The target was a nitroreductase family deazaflavin-dependent oxidoreductase from Gordonia mangrovi.

Target sequence: MKMQEAANRVVRVLLATPGLHRVVSGRLITLYVVGGKSGRRYSLPVAYTRLESTLLIGTPFGWSRNLHSGSRVEVRLHGHRLPADVQAFADEADVVAHYAAICRDNPQFAKFNQIGLDPNGNPVTADLHAAWRAGARTFRLTPR

Starting minibinder: MTEEELFLLLFKFESIEAKLIEEAEEKGEDPYVESEDNGYIFKTEEYKLYFDLDEAELKIERRR

All structures and effects on binding described here were estimates from computed models, and none was measured.

The first mutant, F11W/E29F, was predicted to impair binding relative to the starting design, the initial reference. Binder Phe11 had sat among target Ala47, Gln108, Phe109 and Phe112, while Glu29 only grazed target Arg40. Tryptophan may have been too large for that site, but the mutant could not be placed reliably.

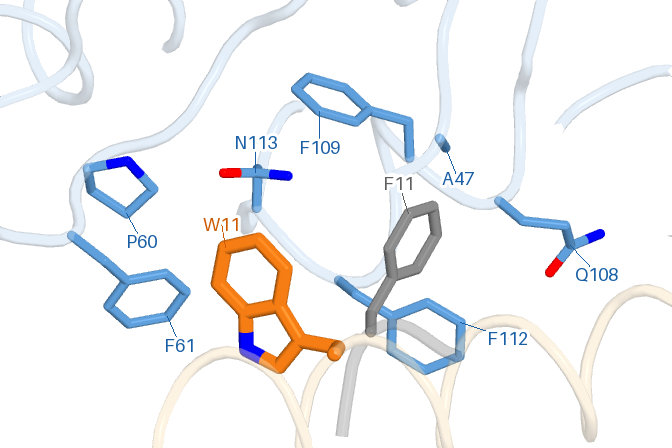
F11W near target Ala47, Phe109 and Phe112, with the old side chain gray, the new one orange and target residues blue. Throughout, dashed lines are the polar contacts of just the one model drawn; the text goes by what most predictions agree on, which may be fewer bonds.

With A18L/I21V, computed binding went down. Binder Ala18 had rested against target Phe61, and Ile21 against target Tyr42 and Leu44. The new arrangement was uncertain, so crowding at 18 and lost reach at 21 were both possible causes.

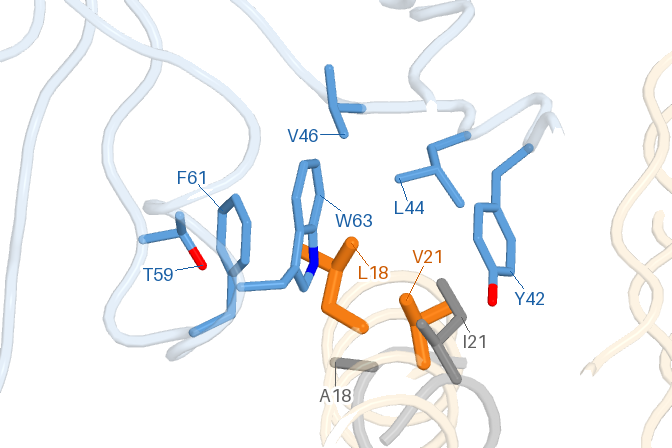
A18L/I21V beside target Tyr42, Leu44 and Phe61.

K12Q/E17S left predicted affinity about level and was not kept. Binder position 12 brushed target Phe112 with either side chain, while the shorter Ser17 nearly lost target Leu44. The binder shifted, and gains, including its Phe7 against target Ala47, may have offset losses elsewhere.

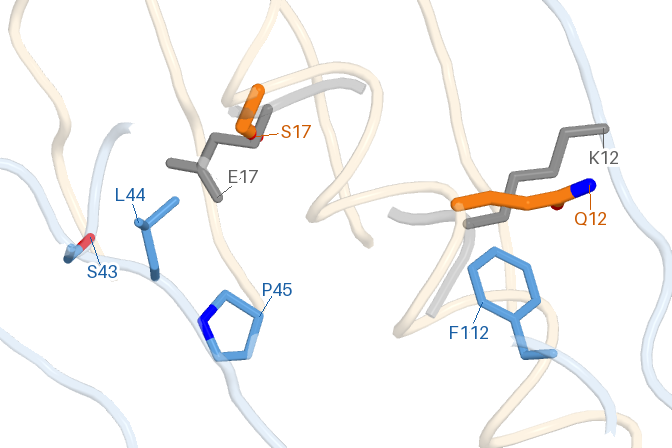
K12Q/E17S with target Leu44 and Phe112.

E3Y/E4L was inferior by the score. It removed the salt bridges from binder Glu3 and Glu4 to target Arg27 and Lys111, respectively. No dependable complex emerged, though uncharged residues plausibly suited these basic neighbors less well.

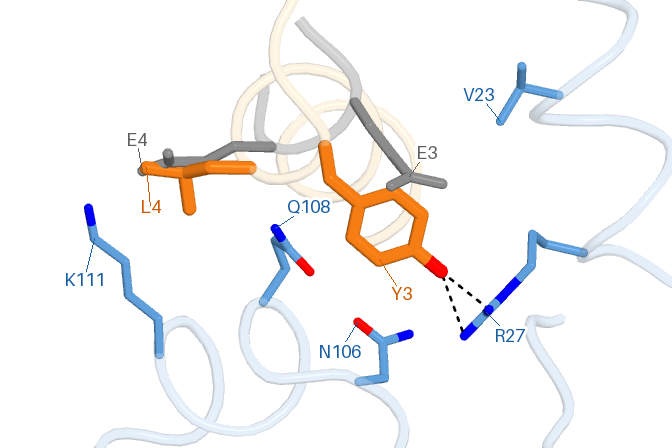
E3Y/E4L near target Arg27 and Lys111.

Predicted affinity fell with F7H/K12D, whose placement was unresolved. Binder Phe7 had lain against target Arg27 and Gln108, and histidine may have been too polar there. The charge reversal at the peripheral binder position 12 could also have contributed.

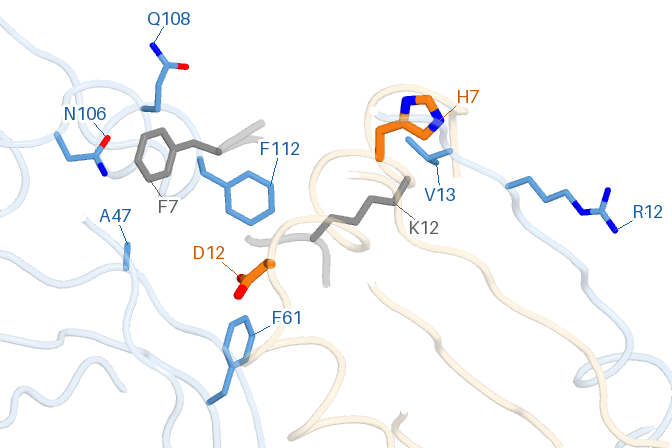
F7H/K12D laid onto the reference pose, near target Ala47, Gln108 and Phe112.

L9V/I21Y was predicted to impair binding. Binder Leu9 had no consistent partner, whereas Ile21 met target Tyr42 and Leu44. A rigid ring may have fitted poorly there, or valine may have weakened the binder's helix; the model was too uncertain to distinguish these.

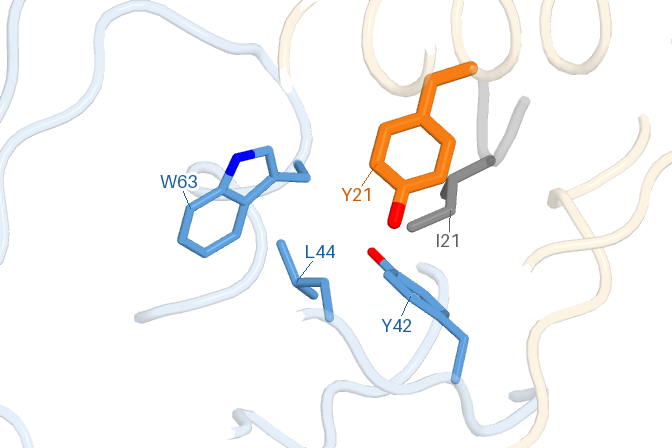
I21Y beside target Tyr42, Leu44 and Trp63.

For G28K/E34S, computed binding went down and no clear binding mode was found. Binder Gly28 had made no lasting contact and Glu34 only skimmed target Ser43, so the contacts did not explain the result.

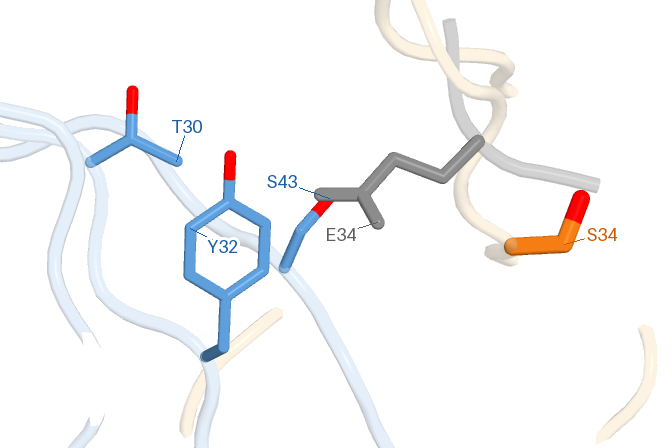
E34S laid onto the reference pose, near target Thr30, Tyr32 and Ser43.

F7L/A18S was predicted to improve binding and became the reference. Binder Leu7 retained target Arg27 and Gln108 and added Val23. Binder Ser18 stayed against target Phe61 and gained a hydrogen bond to Trp63, suggesting that a small hydroxyl suited this spot. The binder also shifted, losing the bridge from its Glu4 to target Lys111, and neither mutation could be credited alone.

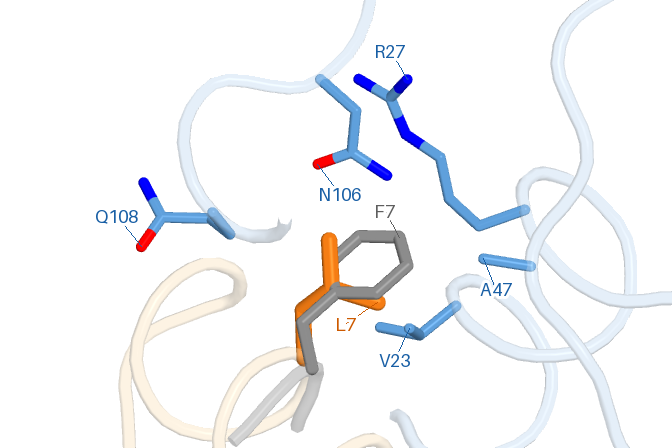
F7L among target Val23, Arg27 and Gln108.

Predicted affinity fell sharply with E25Q/E34P, which could not be positioned with confidence. Binder Glu25 had hydrogen-bonded to the target backbone at Gly36, Lys37 and Ser38, and to the Ser38 and Tyr42 side chains. Neutral glutamine probably served these donors less well than a carboxylate, and proline may have disrupted the binder's first strand.

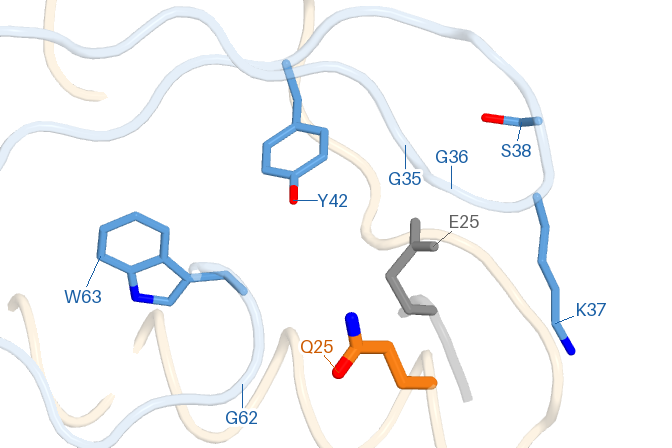
E25Q beside target Gly36, Lys37, Ser38 and Tyr42.

F13L/I21L/E25R/Y32A was far inferior by the score and gave no trustworthy complex. Arginine put a positive charge where binder Glu25 had accepted hydrogen bonds, a likely mismatch. However, binder Phe13 had contacted target Val10, Leu14 and Pro45, and Ile21 had met target Tyr42, so those changes could also have mattered. Binder Tyr32 had lacked a regular partner.

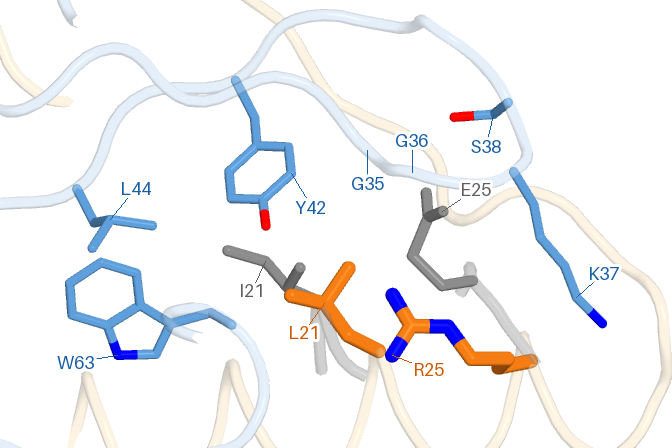
E25R/I21L near target Lys37, Ser38 and Tyr42.

E3D/L9V was predicted to impair binding. In the reference, binder Glu3 touched target Val23, and Leu9 now reached target Val10, Val13 and Leu14. The shorter replacements may have fallen short of this hydrophobic surface, although their positions were not established.

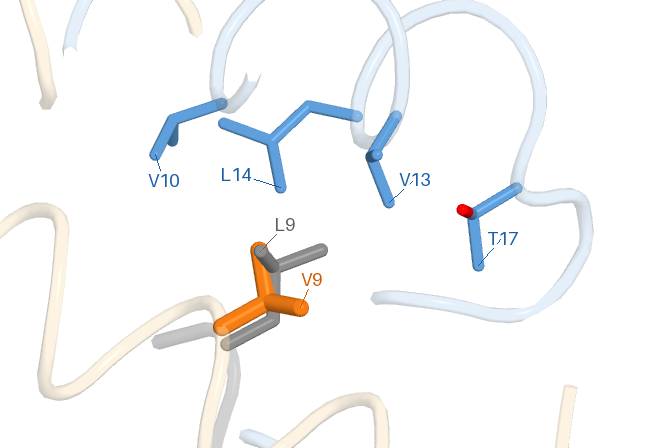
L9V near target Val10, Val13 and Leu14.

Computed binding went up with F13Y/V33T, which became the reference. Binder Val33 had scarcely met target Tyr42 and Ser43; the similarly shaped Thr33 lay against Tyr42 and hydrogen-bonded to the backbone and side chain of Ser43. Binder Tyr13 kept target Pro45 but lost Val10 and Leu14 as the pose shifted. The threonine hydroxyl offered a plausible, though untested, explanation.

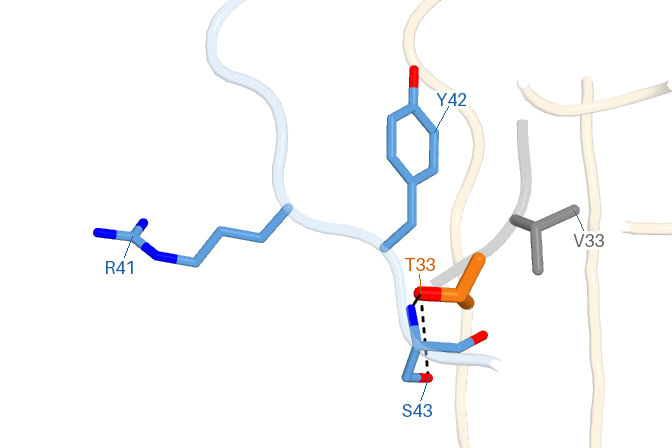
V33T beside target Arg41, Tyr42 and Ser43.

With E14D/S35D, predicted affinity fell steeply and the docking became unreliable. Binder Glu14 had rested on target Val46, while Ser35 lightly touched target Thr30, Tyr32, Ser43 and Arg76. Aspartate may have been too short at 14, or its charge poorly accommodated at 35.

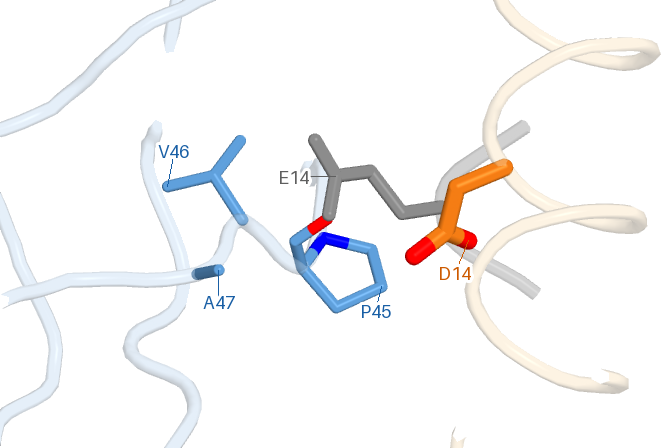
E14D near target Pro45, Val46 and Ala47.

L8M/L10V was superior by the score and was carried forward. Binder Met8 kept target Lys111 and Phe112 and also reached Gln108, perhaps through its longer, flexible chain. Binder Val10 preserved leucine's contacts with target Leu28 and Pro45. Other contacts rearranged too, leaving the source of the gain unclear.

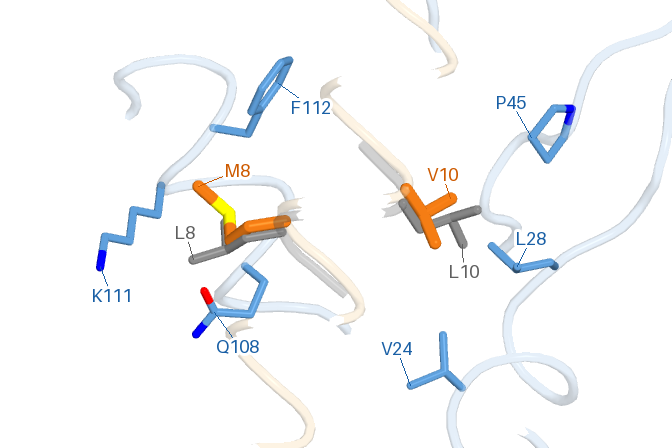
L8M/L10V with target Leu28, Pro45, Gln108 and Phe112.

Computed binding went down with E17S/N38H. Binder Ser17 again all but lost target Leu44, and His38 grazed target His21 without asparagine's faint contact with Ser25. Binder Met8 also withdrew from target Gln108 and Lys111. Because the earlier mutant containing E17S had been neutral, serine alone was not clearly responsible.

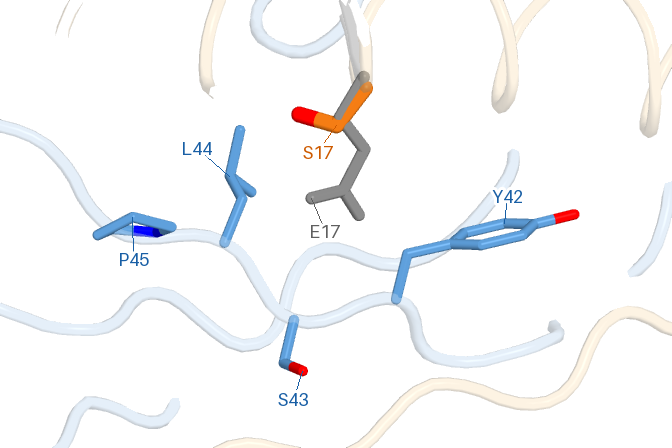
E17S beside target Tyr42, Ser43 and Leu44.

S15G/E17W/I21M/E26D was predicted to improve binding and became the reference. Where binder Glu17 had met only target Leu44, Trp17 spread across Val33, Tyr42, Leu44 and Trp63 and hydrogen-bonded to the Ser43 backbone. A large aromatic ring apparently suited this hydrophobic patch. Binder Asp26 gained a salt bridge to target Lys37, Met21 kept target Tyr42 but lost Trp63, and Gly15 gave up most contact with target Phe61 and Phe112. The four contributions were not separated.

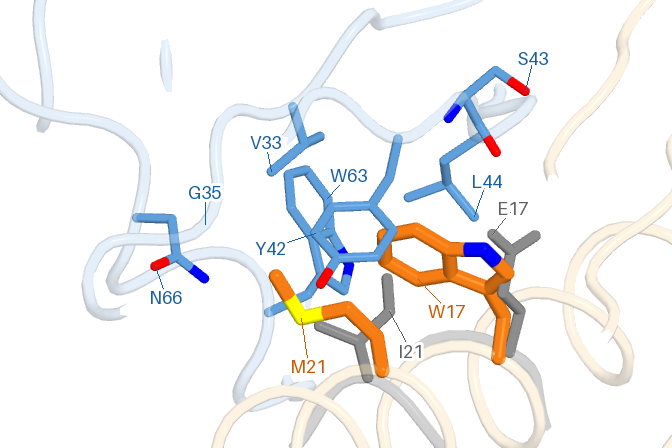
E17W/I21M among target Val33, Tyr42, Leu44 and Trp63.

Predicted affinity fell markedly with W17N/E22M/E25L/E36Q, which was not kept. Binder Asn17 contacted only target Tyr42, and Leu25 lost all of glutamate's hydrogen bonds to target Lys37, Ser38 and Tyr42. Binder Met22 gave up a hydrogen bond to the target Trp63 backbone while reaching Arg65, and position 36 remained marginal to target Arg76. The losses at 17 and 25 seemed the likeliest causes.

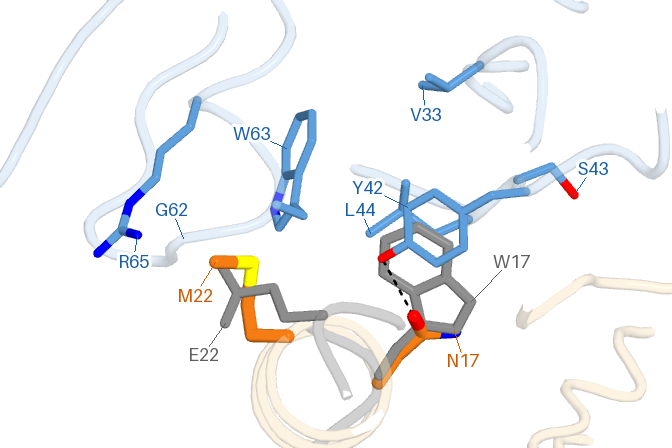
W17N/E22M near target Tyr42, Leu44, Trp63 and Arg65.

The best design carried F7L/L8M/L10V/F13Y/S15G/E17W/A18S/I21M/E26D/V33T. It was far superior to the start by the score, and its interface was modelled with confidence.

Final sequence: MTEEELLMLVFKYEGIWSKLMEEAEDKGEDPYTESEDNGYIFKTEEYKLYFDLDEAELKIERRR

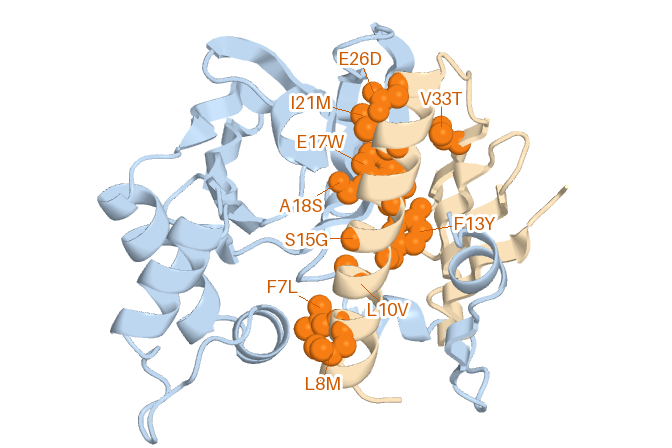
The final complex, with the target pale blue, the binder pale orange and side chains that differ from the start as orange spheres.

Overall, the predictions favored a binder whose long helix combined hydrophobic packing with specific polar anchors. Aliphatic residues at binder positions 6, 7 and 10 covered target Leu20, Val23, Val24 and Leu28, while Met8 and Phe11 met target Phe112. A large aromatic at 17 spanned target Val33, Tyr42, Leu44 and Trp63, with a small hydroxyl at 18 and a flexible nonpolar chain at 21 nearby. Binder Glu14 hydrogen-bonded to target Thr59 and Trp63, Glu25 engaged the target Lys37–Ser38 loop, and acidic residues at 3, 26 and 30 paired with target Arg27, Lys37 and Arg40. Beyond the helix, binder Thr33 and Tyr40 met target Tyr42 and Thr30, respectively, and the last strand made backbone hydrogen bonds to target Ala7 and Val11.

The predictions argued most consistently against replacing binder Glu25, since all three mutants that did so fared much worse. They also disfavored shortening Leu9, Glu14 or Trp17 and enlarging Phe11, although each of these changes was tested only alongside others.